Student: A phenylalanine near the target's N-terminus stands out at one end of this site. The target is an ANTAR domain-containing protein from Pseudonocardiaceae: MSEFEAELRNKVAEAERTLHEARQAGHDYEIHLHTARIRDLLDLATRHGIDTTGWIAAALLENSGTGC

The starting design is an 81-residue helical minibinder: SKEEEVIELLKENIKLVKEVKDRTFRIAAEILLDLFGLISSSSAVSEEEREEEYSKIIGFLRNLLEKLKEKKKELEAEENN

Backbone model:
Amino acid sequence: MSEFEAELRNKVAEAERTLHEARQAGHDYEIHLHTARIRDLLDLATRHGIDTTGWIAAALLENSGTGC
Amino acid sequence: SKEEEVIELLKENIKLVKEVKDRTFRIAAEILLDLFGLISSSSAVSEEEREEEYSKIIGFLRNLLEKLKEKKKELEAEENN
Repeated sequence: MSEFEAELRNKVAEAERTLHEARQAGHDYEIHLHTARIRDLLDLATRHGIDTTGWIAAALLENSGTGC
Repeated sequence: SKEEEVIELLKENIKLVKEVKDRTFRIAAEILLDLFGLISSSSAVSEEEREEEYSKIIGFLRNLLEKLKEKKKELEAEENN
């Protein structure tokens, strides 16, 4: 796993943990921020050919969905 | 440059975070600073990708700045009562 891939995965893991805490506390702004950040990180990884399967549970992204 | 704009927005956000003294906003600003550090220092990110990522960070920082300004107005209203 490349250093870049490792850093991206670590950042997604940190964001997932923070997002989970934000949902438990009901912090709507933080929920939206971290969900958007996770989507951006996953998109960046995918553009680099990184397989992001299993990096984050899809259910964590549902509450800040953009209409799908 | 977009890098300079990110730096200026980070400075503005950090200034307001210190005034508002809100953990949620402080954590958000710190996370965006950390993301900027990753993008700016990574050799794997092309110049084109770096510019795109800076644009996204700018968007995040502008949104956070608006929320900080709103929170500051709420705190000022409370102090004036």

Tutor: That is target Phe4, which meets the loop between the binder's second and third helices. Target Tyr29 marks the other end, with many charged residues in between. All structures and outcomes here are computed, not measured. Each variant is built on the best design so far, the template.

Student: How does mutating binder Leu64 to Ile stack up against the starting template?

Tutor: Roughly level in predicted binding. Both side chains rest against target Tyr29 from the third helix, so the different branching seems to matter little. Leu64 stays.

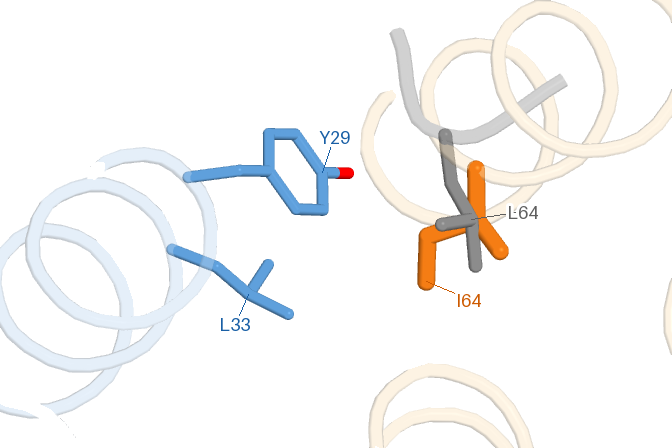
Binder Leu64 to Ile, with the old side chain gray, the new one orange, and target Tyr29 and Leu33 blue. Each close-up shows one of several predicted models, with close polar atoms joined by dashes; the description keeps to bonds found in a majority of the models.

Student: What do Leu38 to Glu and Leu64 to Asp together do to binding?

Tutor: Predicted binding weakens, so neither is kept. Binder Leu38, on the second helix, lies against target Glu7, Leu8 and Lys11, and Leu64 against target Tyr29. The variant has no reliable pose. Carboxylates probably replace that nonpolar packing poorly, though either mutation could be responsible.

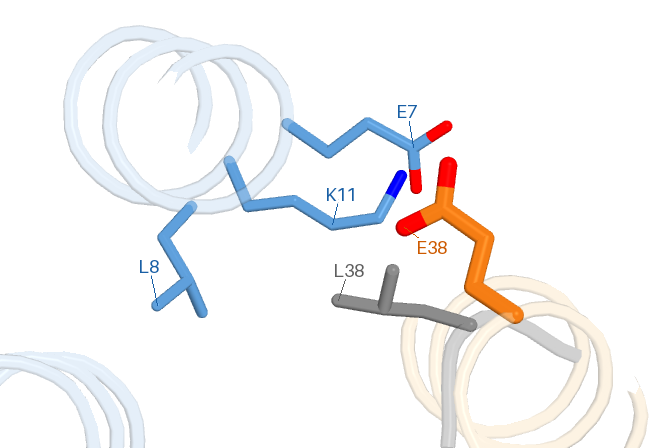
Binder Leu38 to Glu, overlaid on the template's pose, near target Glu7, Leu8 and Lys11.

Student: Any benefit from Phe25 to Leu with Lys67 to Arg?

Tutor: No predicted benefit and no harm, so the template stands. Binder position 25 trades target Tyr29 for Glu30, while Arg67 keeps lysine's contact with Tyr29 and adds a salt bridge to Glu30. Binder Phe60 gains contact with target Asp40, and binder Leu35 leaves target Arg37. The gains and losses may cancel.

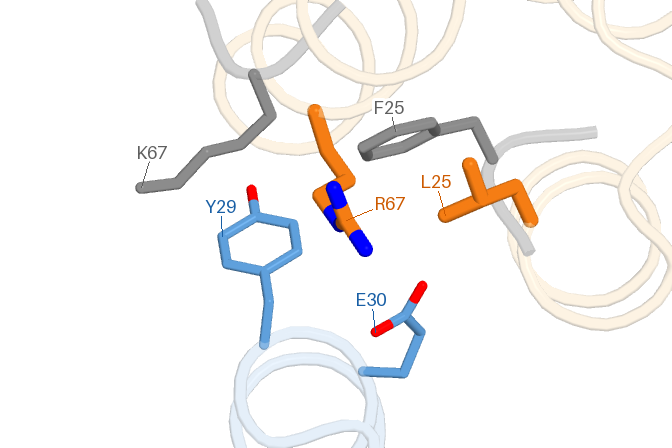
Binder Lys67 to Arg and Phe25 to Leu beside target Tyr29 and Glu30.

Student: How does Leu38 to Val with Lys67 to Thr compare with the template?

Tutor: Behind it in the predictions, with no dependable pose. The shorter side chains may fall short of their target partners: Glu7, Leu8 and Lys11 for valine, Tyr29 for threonine. Both also suit helices less well.

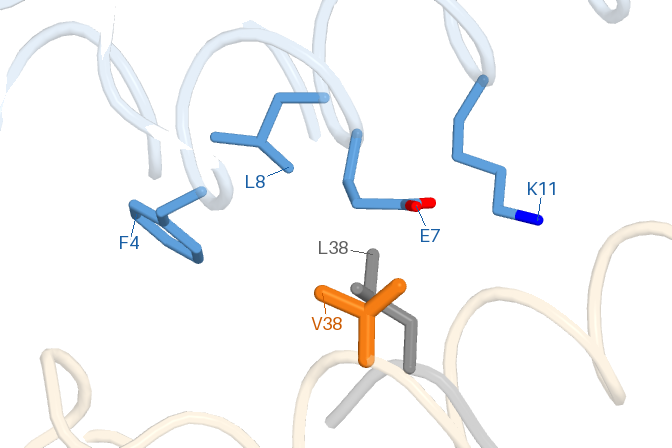
Binder Leu38 to Val near target Phe4, Glu7, Leu8 and Lys11.

Student: What follows from Ala28 to Ile?

Tutor: Predicted binding becomes much weaker. Binder Ala28, on the second helix, only grazes target Leu33. That might look like room to grow, but the variant cannot be placed with confidence, and a bulky, branched side chain may hold the helices apart. Alanine stays.

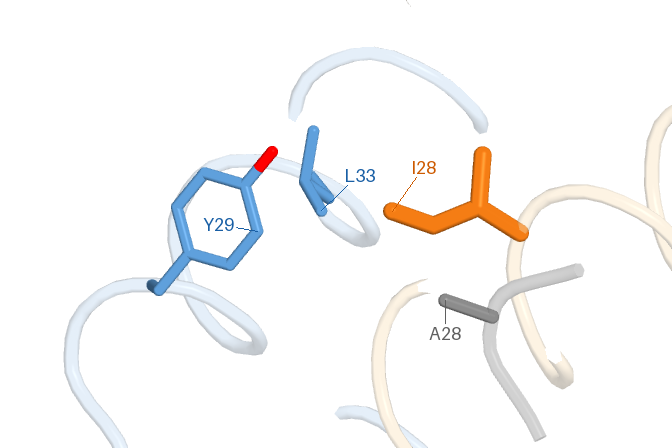
Binder Ala28 to Ile near target Tyr29 and Leu33.

Student: Does binding gain from Glu49 to Arg with Leu64 to His?

Tutor: No, the pair is a large predicted liability. Binder Glu49, on the third helix, touches and hydrogen-bonds to target His48. Arginine could spoil that and repel nearby target Arg47, while histidine makes a more polar partner for target Tyr29. With the pose uncertain, both are only possibilities.

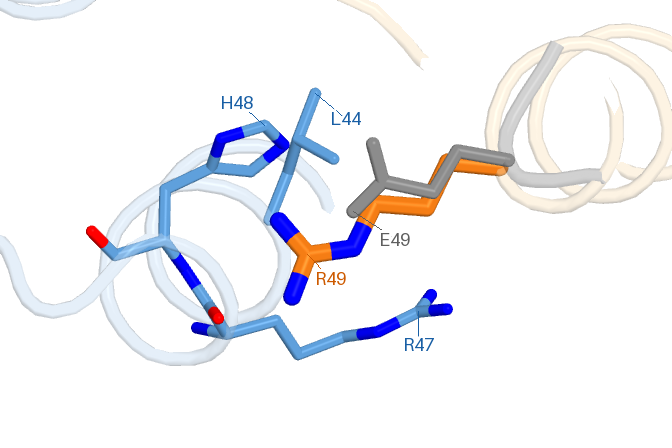
Binder Glu49 to Arg, overlaid on the template's pose, near target Leu44, Arg47 and His48.

Student: Where does a variant with Glu53 to Gln, Asn63 to Ile and Lys67 to Met stand?

Tutor: Behind the template, as modelled, and without a trustworthy pose. Binder Glu53 touches target Leu44 and sits near the like charge of Asp40, while binder Asn63 and Lys67 meet target Tyr29. Removing a repulsion and offering a ring nonpolar neighbors sounds helpful, so these contacts don't explain the loss.

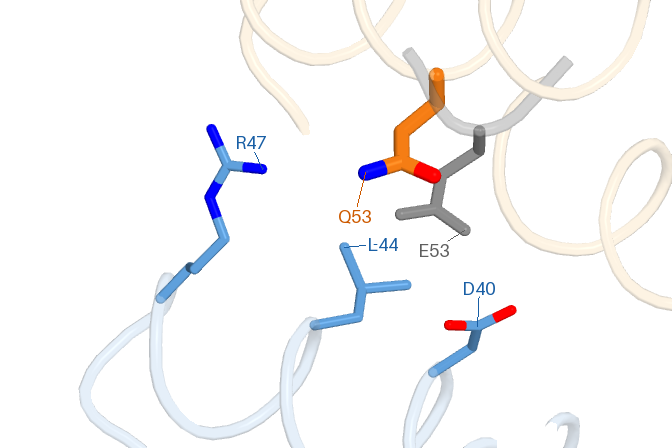
Binder Glu53 to Gln near target Asp40, Leu44 and Arg47.

Student: How does Ile31 to Gln affect binding?

Tutor: It is predicted to weaken. Binder Ile31, midway along the second helix, packs against target Thr18 and Arg37. No clear pose emerges for glutamine, whose flexible, polar side chain probably covers the nonpolar parts of those residues less well.

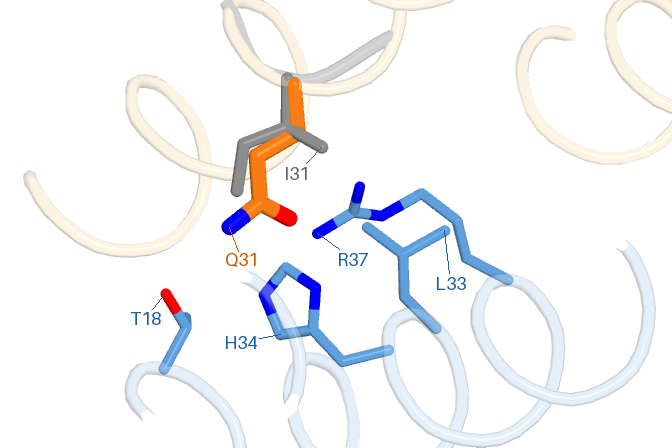
Binder Ile31 to Gln, overlaid on the template's pose, near target Thr18, Leu33, His34 and Arg37.

Student: Is there any advantage in Glu53 to Arg?

Tutor: None; it is a predicted liability. Reversing the charge near target Asp40 looks attractive, but the variant has no settled pose. Target Arg47 is also close and may favor an acid here. That would fit the glutamine variant too, although it carries other mutations.

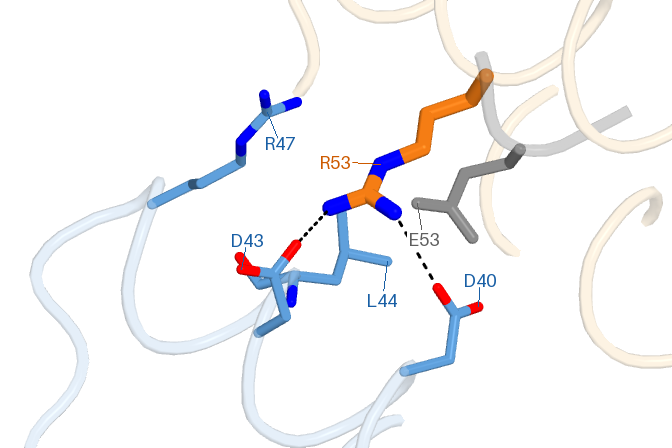
Binder Glu53 to Arg near target Asp40, Asp43, Leu44 and Arg47.

Student: How does Leu38 to Phe measure up?

Tutor: Ahead in predicted binding, and it becomes the template. Binder Phe38 keeps leucine's contacts with target Glu7, Leu8 and Lys11 and also reaches Phe4. Binder Ser42 loses touch with target Phe4, as does binder Glu53 with target Leu44, but the ring's broader packing apparently outweighs that.

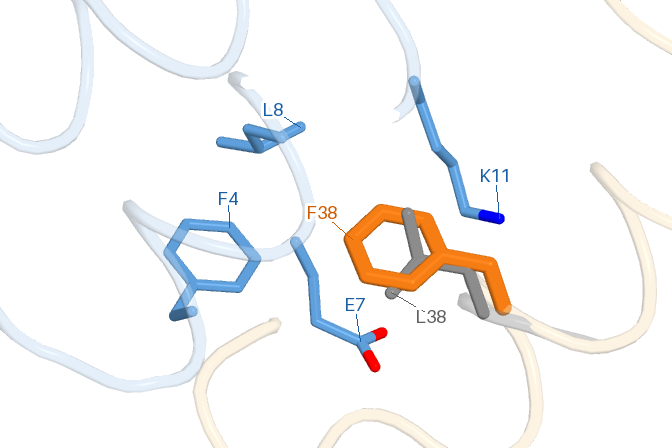
Binder Leu38 to Phe among target Phe4, Glu7, Leu8 and Lys11.

Student: What is the consequence of Thr24 to Ala, Phe60 to Lys and Glu78 to Lys?

Tutor: Predicted binding becomes much stronger, and all three enter the template. Binder position 60 gives up packing against target Leu33, Ala36 and Arg37 for a salt bridge to Asp40. Binder position 24 moves from target Glu30 to Tyr29, and position 78 has no lasting contact before or after.

The pose also shifts. Binder Arg23 and Ile27 now meet target Glu30, the arginine forming a salt bridge. Binder Glu52 loses its bridge to target Arg47, and target Asp40 loses both the packing of binder Lys56 and the nearby like charge of binder Glu53. Better charge pairing is a plausible reason, but no single mutation can take the credit.

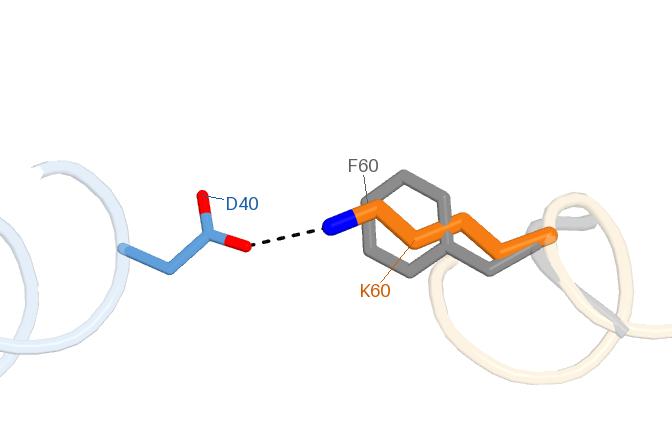
Binder Phe60 to Lys beside target Asp40, with the old binder overlaid on the new pose.

Student: Any gain from Phe38 to Tyr with Ile39 to Gln?

Tutor: None. The predicted loss is large, and the pose is unresolved. In the current template, binder Phe38 nestles among target Phe4, Glu7, Leu8, Lys11 and Leu44, while binder Ile39 just brushes Leu44. Both mutations add polar groups, which may be costly to bury there.

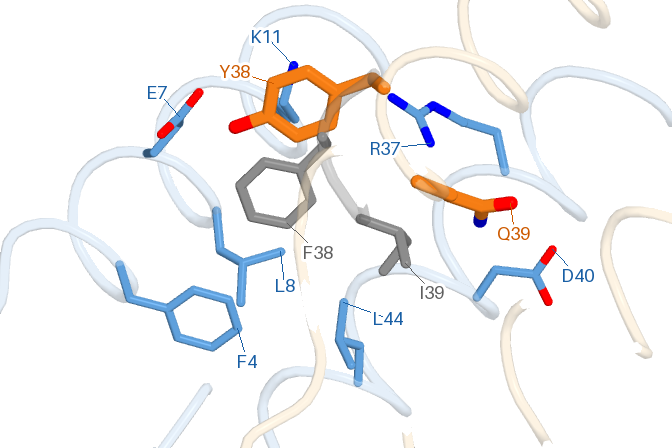
Binder Phe38 to Tyr and Ile39 to Gln, overlaid on the template's pose, near target Phe4, Leu8, Lys11 and Leu44.

Student: How does Glu49 to Trp with Lys67 to Tyr fare against the template?

Tutor: Far behind in predicted binding. In the template, binder Glu49 bridges to target Arg47 and hydrogen-bonds to His48; tryptophan exchanges both for packing against target Leu44. Binder Lys67 hydrogen-bonds to target Tyr29, whereas Tyr67 finds no steady partner. Binder Ile39 also settles against Leu44, but the added packing seems not to repay the lost polar contacts.

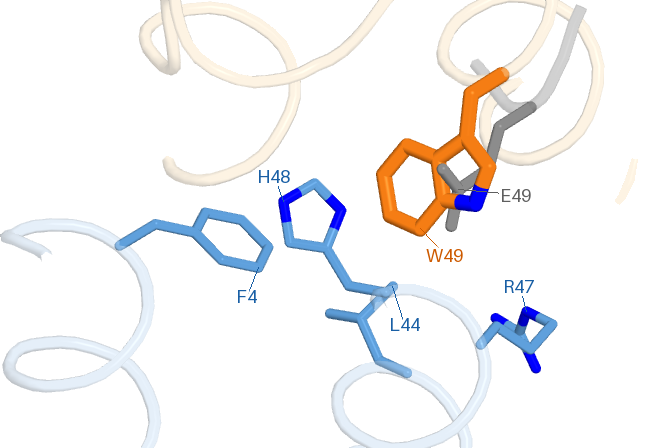
Binder Glu49 to Trp near target Phe4, Leu44, Arg47 and His48.

Student: What happens with Arg23 to Glu, Ser42 to Asp and Glu53 to His?

Tutor: Modelled binding becomes far weaker, with no reliable pose. Binder Arg23 pairs with target Glu30, which glutamate would probably repel. In this template, binder Ser42 again touches target Phe4 from the loop, and binder Glu53 bridges to target Arg47. Each mutation threatens a contact, so their shares can't be separated.

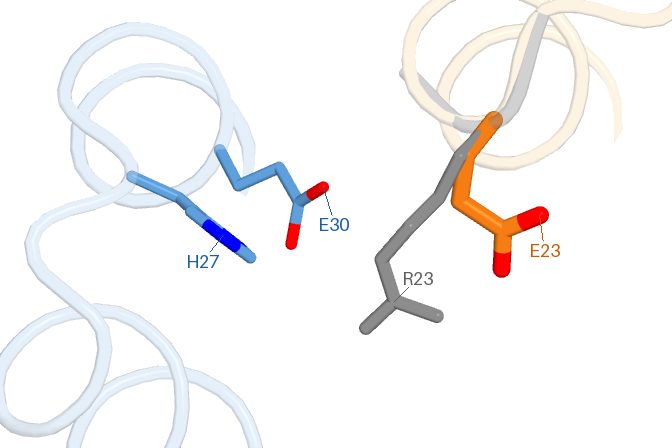
Binder Arg23 to Glu, overlaid on the template's pose, near target His27 and Glu30.

Student: Does binding benefit from Gly37 to Ile with Lys67 to Met?

Tutor: Yes, a benefit is predicted, and both join the template. Binder Met67 lies against target Tyr29 in place of lysine's hydrogen bond, and methionine generally suits aromatic rings. Binder position 37 makes no consistent contact either way, though replacing glycine may steady the second helix. Met67 also appears in an earlier, weaker variant, so its own contribution is uncertain.

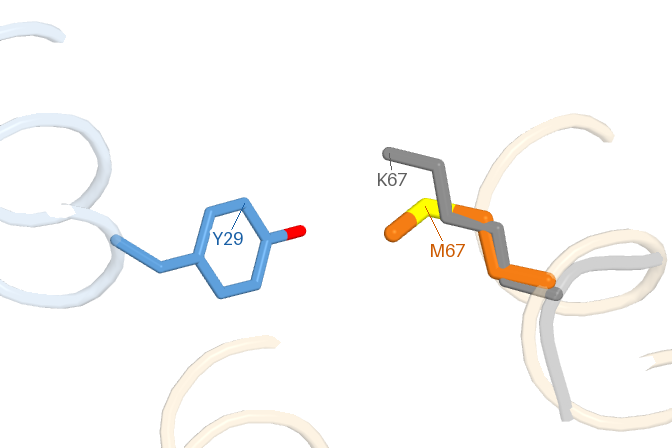
Binder Lys67 to Met beside target Tyr29.

Student: How do Glu49 to Leu, Lys56 to Arg and Lys60 to Val stack up?

Tutor: Far behind the template in the predictions, with no convincing pose. Leucine cannot replace binder Glu49's polar bonds to target Arg47 and His48, nor valine Lys60's bridge to target Asp40. Binder position 56 stays positive, a like charge to nearby Arg47. Losing the bridges is the likely cause.

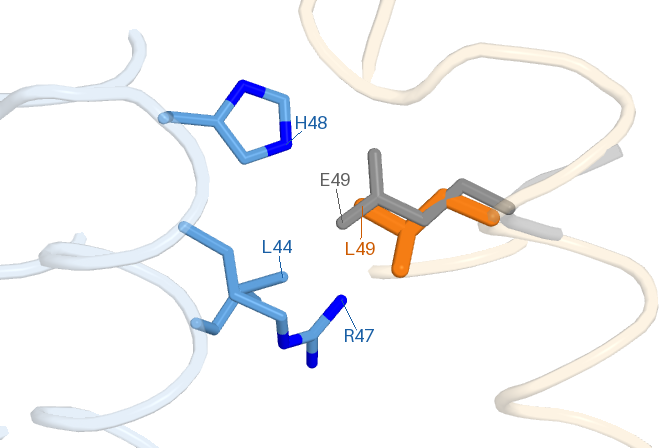
Binder Glu49 to Leu, overlaid on the template's pose, near target Leu44, Arg47 and His48.

Student: What effect do Phe38 to His and Ile39 to Trp have?

Tutor: Expected binding becomes much weaker, and the variant's placement is uncertain. Histidine is smaller and more polar than the ring that fits against target Phe4 and Leu8, and tryptophan may crowd target Leu44, which isoleucine only skims. Neither is kept.

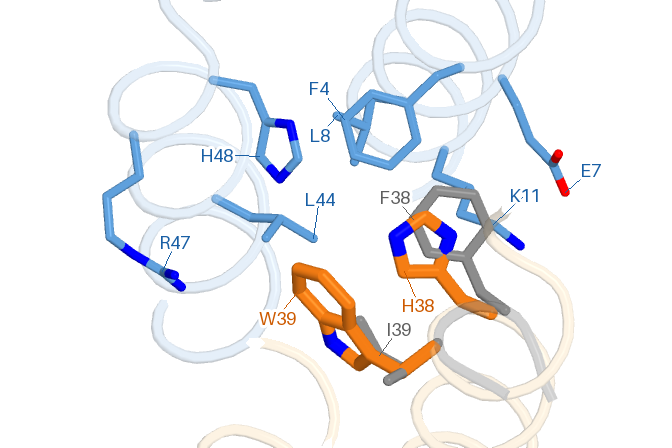
Binder Phe38 to His and Ile39 to Trp, overlaid on the template's pose, near target Phe4, Leu8, Lys11 and Leu44.

Student: Which design is best overall?

Tutor: The one carrying Thr24 to Ala, Gly37 to Ile, Leu38 to Phe, Phe60 to Lys, Lys67 to Met and Glu78 to Lys. It is predicted to bind far better than the start, with a confidently modelled interface: SKEEEVIELLKENIKLVKEVKDRAFRIAAEILLDLFIFISSSSAVSEEEREEEYSKIIGKLRNLLEMLKEKKKELEAKENN

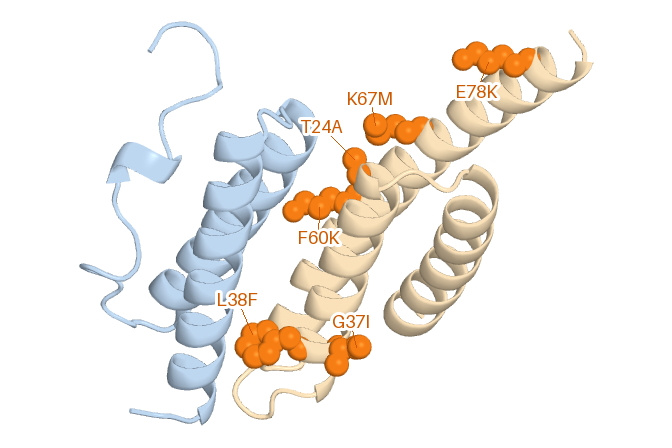
The final complex, with the target pale blue, the binder pale orange, and side chains that differ from the start as orange spheres.

Student: So what does this target want from a binder?

Tutor: The predictions favor nonpolar packing at both ends. At one, binder Phe38, the only gain isolated by a single mutation, joins loop residues Ser42, Ala44 and Val45 around target Phe4. At the other, binder Ala24, Phe25 and Met67 meet target Tyr29. Between them, a small Ala28 and a hydrophobic Ile31 on the binder cover target Leu33.

They also favor matched charges: binder Arg23 with target Glu30, binder Lys60 with target Asp40, and binder Glu49 and Glu53 with target Arg47. Binder Asp34 bridges to target Lys11 and Arg37, though no variant tests it.

They disfavor bulk at binder position 28, a polar side chain at 31 and a positive charge at 53. With less certainty, because the mutations come in groups, they also argue against smaller or more polar residues at 38 and against giving up the acid at 49.